# Reading a minibinder interface on a Gordonia Hsp70 protein

The surface this binder covers is built from beta strands, nearby loops and a largely hydrophobic patch of helices. It belongs to an Hsp70 family protein from an unclassified Gordonia, and the sequence used here may be a single domain of it. The binder is a minibinder of 63 residues.

Target sequence: MSTILGIDLGVRSVVMAVVGENGRPEVVRNRDGSTATPAAALFKDGEILVGLEAKRALAVQPENVVTEVKRRFADPGFVFVRKHSHDRYGADRICAQILRDLA

Starting binder sequence: MRPPGRVVEGTARPLSPDDDEFYLVEAEIDGRERTFVVPAEQLRDGTVPLVTSEGQVVEARLR

The two are predicted to dock like this:
């Protein structure tokens, strides 16, 4: 009857899967049509861009990219601080942004 | 390998102190620790169903 939702949080990527009314598990595709979303976030001009765009930005502006968000949950000293606003982002807030992008 | 519907051991905590909509669940599956995020309403009394990226459904017993 109820839908089961699972977000499998990997080191390099995030995968969303559901089990609907028919009981069959199905992997949900992201906006790019892919089943896996890079576990990365890019902090840019008051916004956060998630996934492939963030991963691509790693080569150009690594200081504004957080990768491997799952590992940050195990690091109590981890925080990302925005340059201008000084807003603080722990692994939980970054993960929440990744989840919002998948929805 | 275990059949569908098996029970695994795990823990759950809110994704963040300010967010009661999601829970972070850690569970040992096939000798490896896996991390999932699930809606809060998916938690049962001491358990939570998980669906893996491989399409397997397990029941995590939460300690």
């Amino acid at each position: 009857m109820s839908t089961i939702l699972g977000i499998d949080l990997g080191v390099r990527s995030v995968v969303m899967a559901v089990v609907g009314e028919n009981g069959r598990p199905e992997v949900v595709r992201n906006r790019d049509g892919s089943t896996a979303t890079p576990a990365a976030a890019l902090f840019k001009d008051g916004e956060i861009l998630v996934g492939l765009e963030a991963k691509r930005a790693l080569a150009v502006q690594p200081e504004n990219v957080v990768t491997e968000v799952k590992r940050r949950f195990a690091d109590p000293g981890f925080v990302f601080v925005r340059k201008h606003s000084h807003d603080r982002y722990g692994a939980d807030r970054i993960c929440a942004q990744i989840l919002r992008d998948l929805a | 390998m275990r059949p569908p519907g098996r029970v695994v051991e795990g823990t759950a905590r809110p994704l963040s102190p300010d967010d009661d909509e999601f829970y972070l669940v850690e569970a040992e599956i096939d000798g490896r620790e896996r991390t999932f995020v699930v809606p809060a309403e998916q938690l049962r009394d001491g358990t939570v169903p998980l669906v893996t990226s491989e399409g397997q459904v397990v029941e995590a017993r939460l300690r």

Every structure and outcome described here is a computational prediction, not a measurement.

In the starting model, the binder's third strand pairs with a target strand, with backbone hydrogen bonds from binder Thr35 and Val37 to target Leu9 and Ile7, respectively. Binder Arg34, Phe36 and Ser53 gather around the target's Asp8, while binder Leu15 and Leu24 rest against the target's helical Phe73.

Each trial applies one or more swaps to the best binder so far, called the reference. All swaps are in the binder.

## Trial 1: G55E

What happens when Gly55, in the binder's fifth strand, becomes glutamate? The swap is predicted to improve binding. Glycine only grazes the target's Pro25, whereas glutamate lies along the target loop of Pro25, Glu26 and Val27 and hydrogen bonds to the Val27 backbone. Binder Val57 also settles against Pro25. A side chain here probably covers surface that glycine leaves open. G55E is carried forward in the new reference.

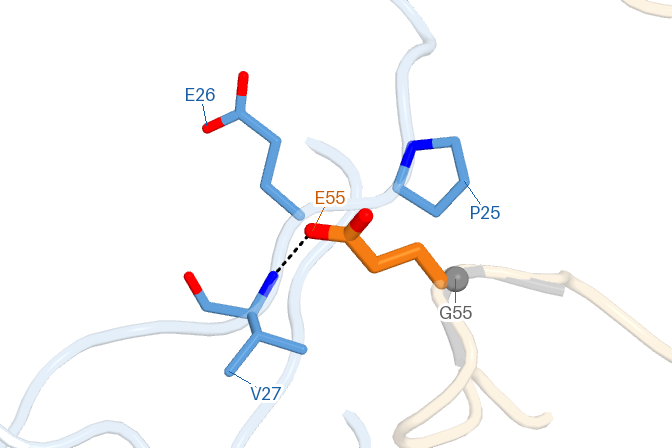
G55E beside target Pro25, Glu26 and Val27, with the old side chain in gray, the new one in orange and target residues in blue. Throughout, dashed lines are the polar contacts of just the one model drawn; the discussion ignores those that don't recur across predictions.

## Trial 2: L15I/E33D/P39Q

How does the binder fare with isoleucine at loop position 15, plus aspartate at 33 and glutamine at 39 in the third strand? Predicted binding is about the same. Ile15 keeps leucine's contacts with target Phe73 and Cys95 but loses Ala96. Residue 33 still only skims target Lys70, and Gln39 meets target Leu5 as proline does. The interface changes little, and the reference stands.

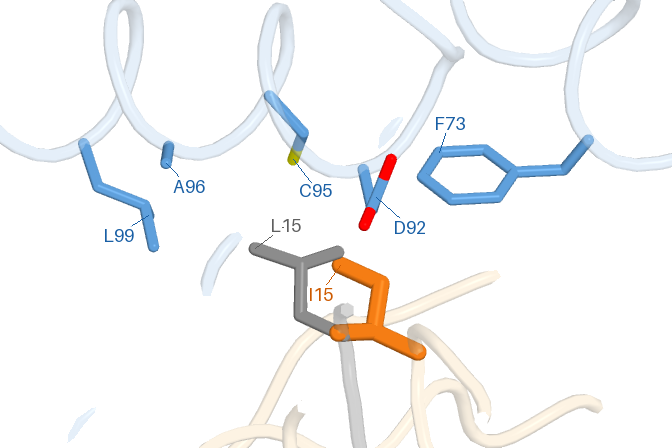
L15I with target Phe73, Asp92, Cys95, Ala96 and Leu99.

## Trial 3: D19E

Does it matter if Asp19, in a binder loop, lengthens to glutamate? By the score, the two designs are level. Neither acid makes a lasting contact with the target, so the extra methylene group appears to have nothing to act on. The reference keeps Asp19.

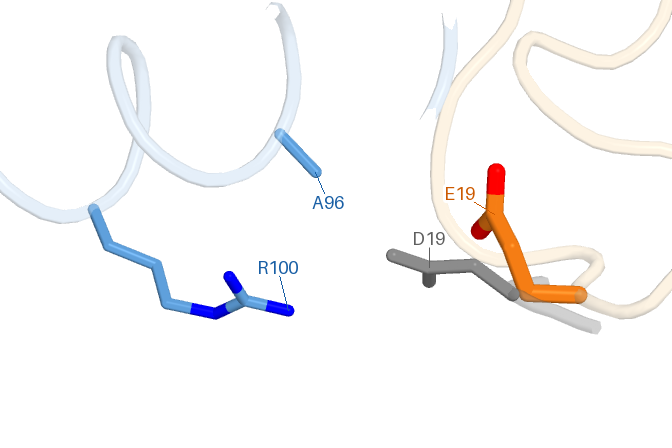
D19E with target Ala96 and Arg100.

## Trial 4: L15V/T35S/Q42Y

What follows from shrinking the binder's Leu15 to valine and Thr35 to serine while its loop residue Gln42 becomes tyrosine? The combination is predicted to impair binding severely, and it is dropped.

Val15 retains target Phe73 and meets Asp92, but gives up Cys95 and Ala96. Ser35 keeps the backbone bond to target Leu9 without threonine's packing against it. Tyr42 hydrogen bonds to the backbone of target Ile4, replacing glutamine's packing there and its bond to Leu5. Binder Pro49 and Val51 also leave Ile4, and Val51 leaves target Val19. These losses seem to outweigh new helix contacts from binder Phe22 and Val37, though no single swap can be blamed.

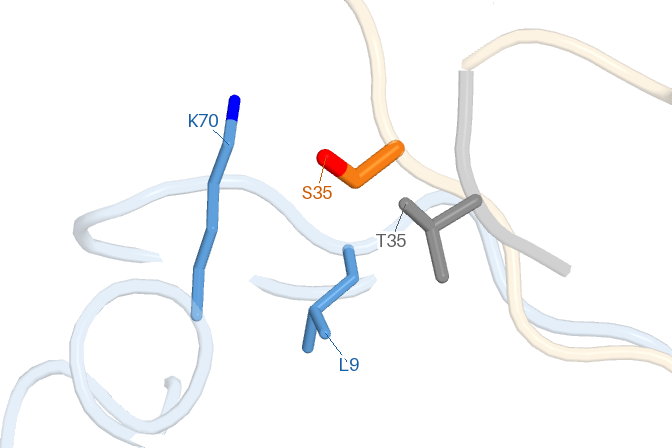
T35S next to target Leu9 and Lys70.

## Trial 5: E55R

What if the charge at binder position 55 is reversed, from glutamate to arginine? The prediction hardly moves, and Glu55 stays. Arginine holds on to target Pro25 but loses Glu26 and Val27, including the backbone hydrogen bond, while binder Val51 gains target Leu5. This suggests that neither the negative charge nor that bond is essential when another long side chain takes the place.

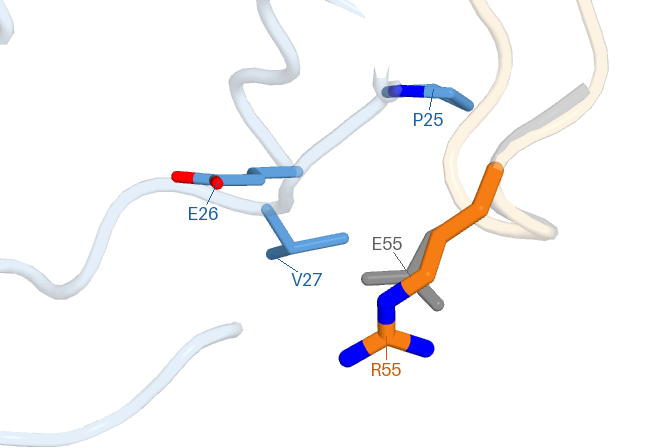
E55R at the target loop of Pro25, Glu26 and Val27.

## Trial 6: F36K

Binder Phe36 sits in the third strand, so what does a lysine do there? The variant is far inferior by the score and is set aside. Lysine lies against target Asp8, as phenylalanine does, and adds a salt bridge to it. However, binder Arg34 loses its own bridge to Asp8, binder Ser53 loses its packing there, and binder Thr35 parts from target Lys70.

Gains elsewhere, including a bridge from binder Glu21 to target Arg100, do not compensate. Lysine may compete with Arg34, or the ring may help organize its neighbors. A new salt bridge has to be weighed against what it displaces.

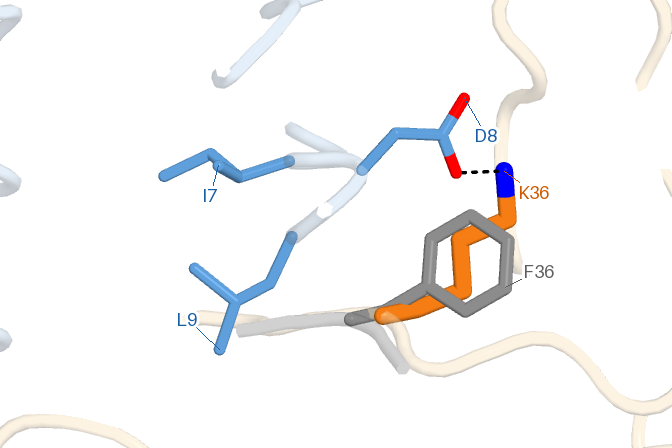
F36K alongside target Ile7, Asp8 and Leu9.

## Trial 7: V37N

How does the third strand respond when binder Val37 becomes a polar asparagine? Modelled binding is essentially unchanged, so the reference is too. Both residues make the backbone hydrogen bond to target Ile7 and touch target Leu99. Strand pairing uses main-chain atoms, which may explain why a side chain of similar size but different polarity is tolerated.

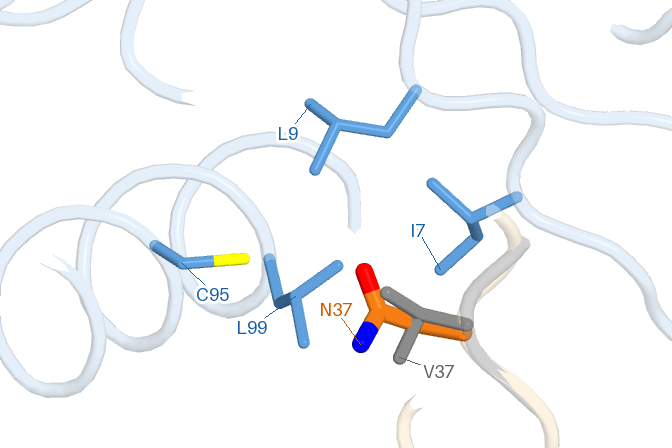
V37N among target Ile7, Leu9, Cys95 and Leu99.

## Trial 8: E33Y

What comes of replacing Glu33, earlier in the same binder strand, with tyrosine? The result is a near tie with the reference, which is retained. Like glutamate, tyrosine only brushes target Lys70. An aromatic ring presumably offers little where it finds no surface to lie against.

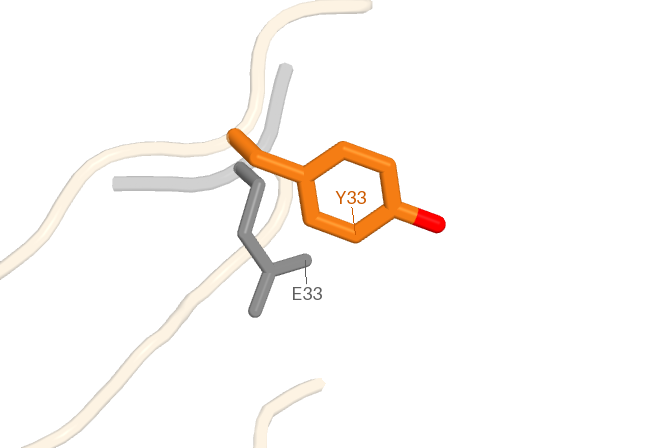
E33Y, with no target residue near enough to be drawn.

## Trial 9: V57L

Is anything altered when binder Val57, in the fifth strand, grows to leucine? Expected binding stays much as it is. Valine rests on target Pro25, while leucine reaches target Ile4 instead. This looks like an even trade of one hydrophobic contact for another, and the swap is not kept.

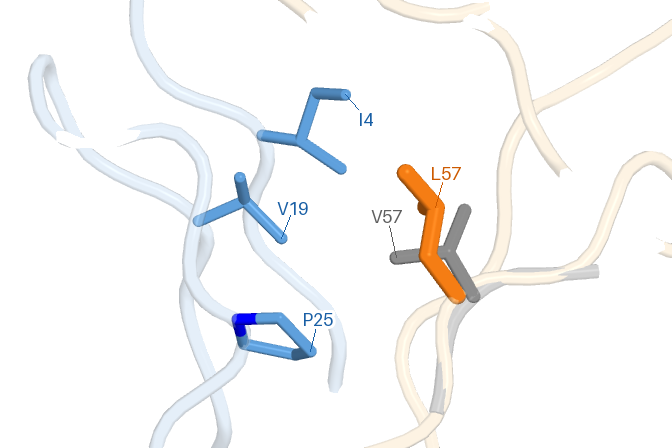
V57L with target Ile4, Val19 and Pro25.

## Trial 10: S53A

What is the effect of removing the hydroxyl from binder loop residue Ser53? The alanine variant is neither superior nor inferior by the score. It loses the side-chain hydrogen bond to target Asp8, but keeps the bond from its own backbone and its fit against target Asp8 and Val15. The hydroxyl therefore seems dispensable, although serine remains in the reference.

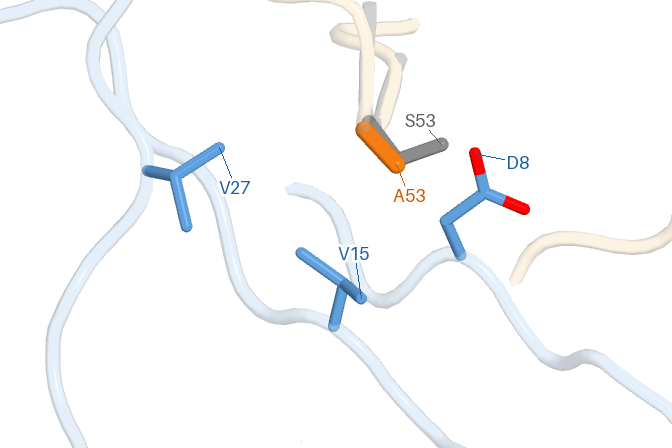
S53A near target Asp8, Val15 and Val27.

## Trial 11: E55D

What happens if binder Glu55 keeps its charge but shortens to aspartate? This swap is predicted to impair binding and is discarded. Aspartate makes only glancing contact with target Pro25 and Val27, losing glutamate's close fit along the loop and its hydrogen bond. Given that arginine is tolerated, reach appears to matter more than charge here.

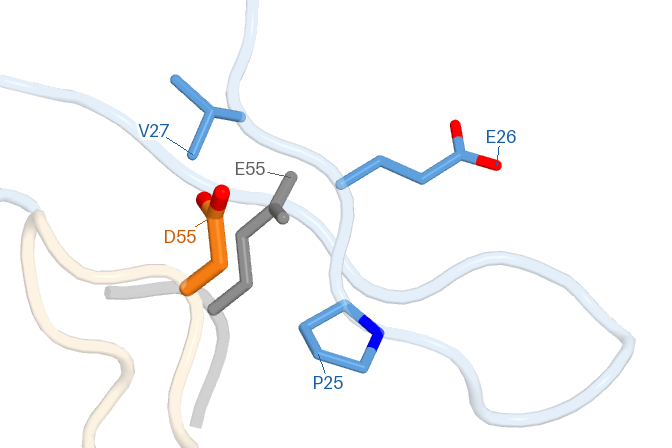
E55D beside target Pro25, Glu26 and Val27.

## Trial 12: P4R/Q56R/R61T

Where does the binder stand with arginines at loop position 4 and fifth-strand position 56, and threonine further along that strand at 61? It is roughly even with the reference, which carries on. Positions 4 and 61 have no stable target contact before or after, and Arg56 skims target Pro25 just as glutamine does. All three seem peripheral to the interface.

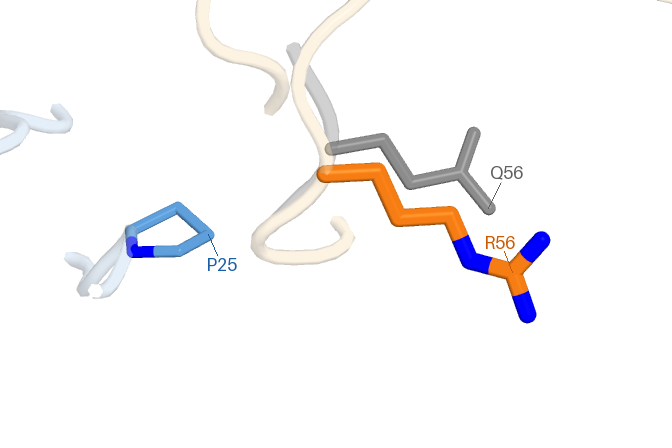
Q56R with target Pro25.

## Trial 13: Q42T/E55L/Q56L

What do threonine at binder position 42 and leucines at 55 and 56 do together? They leave predicted binding about where it is, and none is adopted. Thr42 only grazes target Ile4 and lacks glutamine's bond to Leu5. Leu55 keeps only Val27 of the target loop, and Leu56 loses a faint contact with Pro25.

Elsewhere, binder Pro39 moves from Leu5 to Ile4 as binder Pro49 and Val51 leave Ile4, while binder Leu15 and Val37 gain target Asp92 and Ile7, respectively. Gains and losses may cancel, but the individual effects cannot be separated.

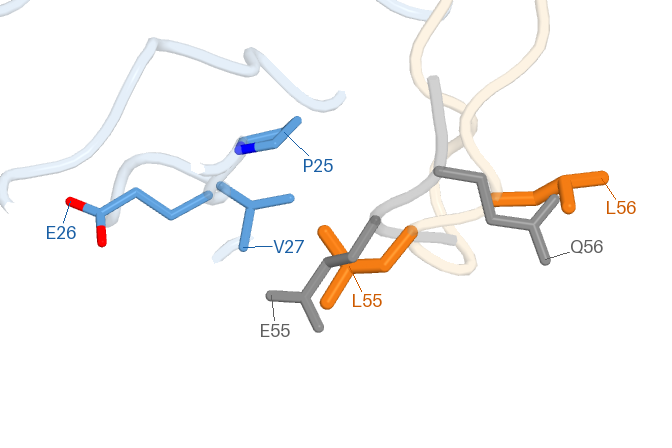
E55L/Q56L by target Pro25, Glu26 and Val27.

## Trial 14: E55N

How does asparagine compare with glutamate at binder position 55? It is inferior by the score, so glutamate stays. Asn55 touches target Pro25 but loses Glu26, Val27 and the backbone bond. Arginine has the same limited contact without a penalty, so these contacts alone do not explain the difference. Length is a plausible factor, since asparagine is about as short as aspartate.

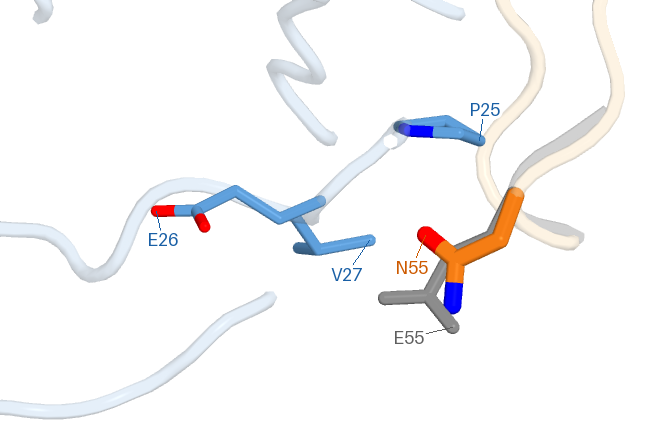
E55N with the target's Pro25, Glu26 and Val27.

## Trial 15: L15V/Q42S/E55D

What results when binder positions 15, 42 and 55 become valine, serine and aspartate? Together they are predicted to impair binding greatly, and the reference is unchanged. Val15 trades target Phe73, Cys95 and Ala96 for Asp92. Ser42 scarcely reaches target Ile4 and Leu5, and Asp55 retains only packing with target Val27.

Binder Pro49 and Val51 again leave Ile4, and Val51 leaves target Val19, although binder Val37 gains target Ile7 and Cys95. E55D is unfavorable alone, and the larger drop suggests that shortening one or both of the other residues adds to the cost.

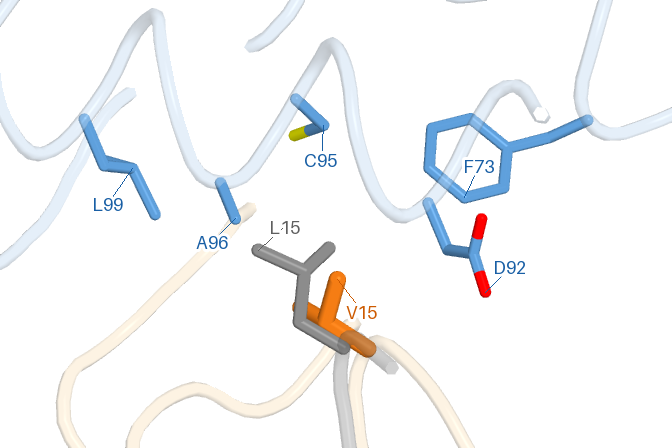
L15V with target Phe73, Asp92, Cys95, Ala96 and Leu99.

## Trial 16: L15Y/V37R/E54D

How do tyrosine at 15, arginine at 37 and aspartate at loop position 54 suit the binder? This design is inferior to the reference by the score and is not kept. Tyr15 retains target Phe73 and Cys95 and exchanges Ala96 for Asp92, bonding to its backbone. Arg37 preserves valine's contacts and adds packing with target Ile7, while Asp54 no longer holds a like charge near target Asp8.

Binder Arg13, Glu33 and Phe36 gain contacts too. However, binder Pro39 and Gln42 lose their hold on the target's Ile4 and Leu5 segment. That loss may outweigh the gains, though which swap causes it is unknown.

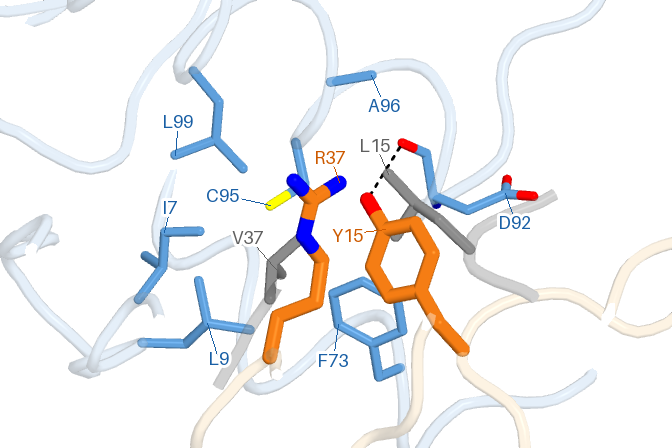
L15Y/V37R amid target residues including Ile7, Phe73, Asp92, Cys95 and Leu99.

## Trial 17: G5T

Does exchanging the binder's loop residue Gly5 for threonine make a difference? No appreciable change in binding is predicted. Threonine restricts a backbone more than glycine does, but neither residue steadily engages the target here. The reference keeps glycine.

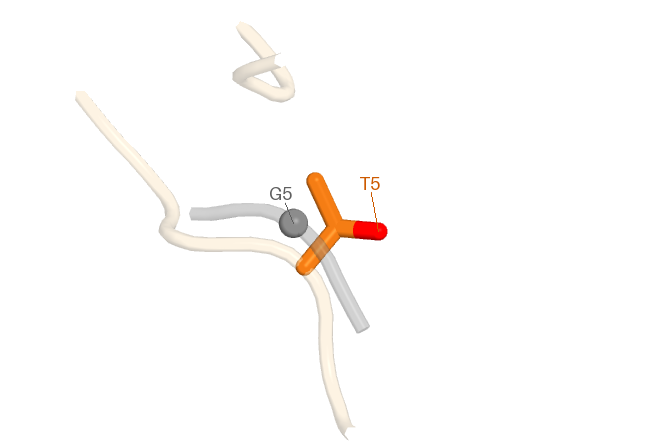
G5T, with no target residue close enough to appear.

## Trial 18: R13H

What if Arg13, in the binder's first strand, becomes histidine? The two designs are comparable by the score, and arginine is retained. It has only a marginal contact with target Phe73, and histidine has no consistent one, so there is apparently little to lose in this setting.

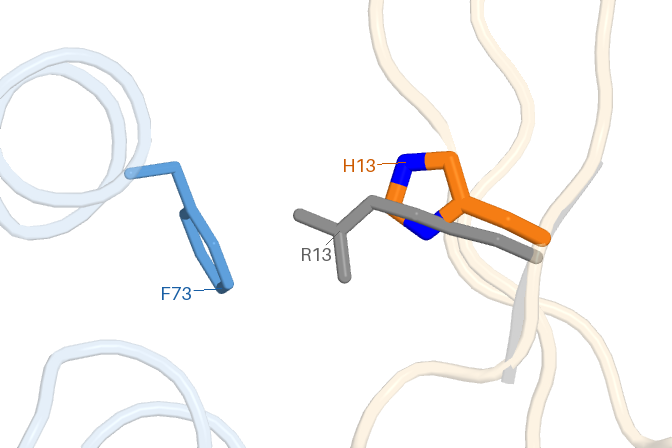
R13H with target Phe73.

## Trial 19: L15I/D19S/F22V

What happens with isoleucine and serine at binder loop positions 15 and 19, and valine for Phe22 in the second strand? The set is predicted to improve binding and becomes the reference. Ile15 keeps target Phe73 and Cys95 and exchanges Ala96 for Ala91 and Asp92. Ser19 meets target Asp92 and Val22 meets target Leu99, where their predecessors make no lasting contact.

Binder Arg13 now hydrogen bonds to the backbones of target Phe73 and Ala74 and leans on Pro76, while binder Thr35 and Val37 lose target Lys70 and Leu99, respectively. Smaller side chains at 19 and 22 may let this face settle closer to the helices, but the credit belongs to the combination.

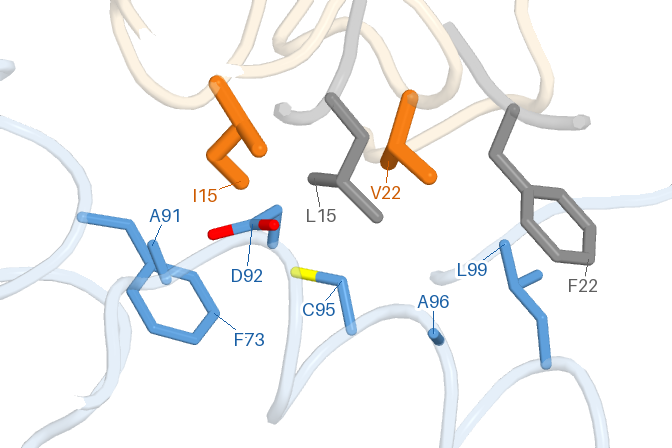
L15I/F22V with target Phe73, Ala91, Asp92, Cys95, Ala96 and Leu99.

## The design with L15I/D19S/F22V/G55E

The best design overall combines the swaps of trials 1 and 19. It is superior to the start by the score, and its interface is predicted with confidence.

Final binder sequence: MRPPGRVVEGTARPISPDSDEVYLVEAEIDGRERTFVVPAEQLRDGTVPLVTSEEQVVEARLR

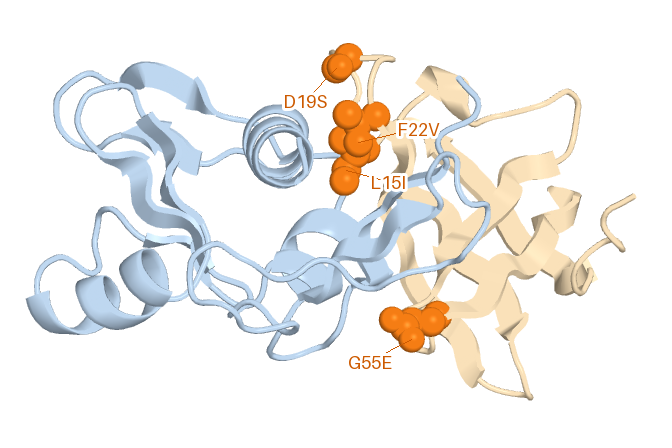
The whole final complex, with the target in pale blue, the binder in pale orange and the side chains of L15I/D19S/F22V/G55E as orange spheres.

## What this target wants from a binder

The predictions favor a binder strand paired with target Ile7 and Leu9 through the backbone at positions 35 and 37. Around target Asp8, they favor binder Arg34 as the salt-bridge partner, phenylalanine over lysine at 36, and a small residue, serine or alanine, at 53.

At the target loop from Pro25 to Val27, binder position 55 does best with reach. Glutamate and arginine serve, and leucine is tolerated in one combination, while glycine, aspartate and asparagine are best avoided. Against the target helices, the favored set is binder Ile15, Ser19 and Val22, with Arg13 bonding to the target backbone.

Finally, the predictions favor keeping binder Pro39, Gln42, Pro49 and Val51 around target Ile4 and Leu5, where they supply nonpolar packing and a hydrogen bond. Most designs that loosen this cluster fare worse, and both that combine Val15 with a replacement for Gln42 fare far worse. Swaps at the binder's outlying positions 4, 5, 33, 56 and 61 show no predicted benefit.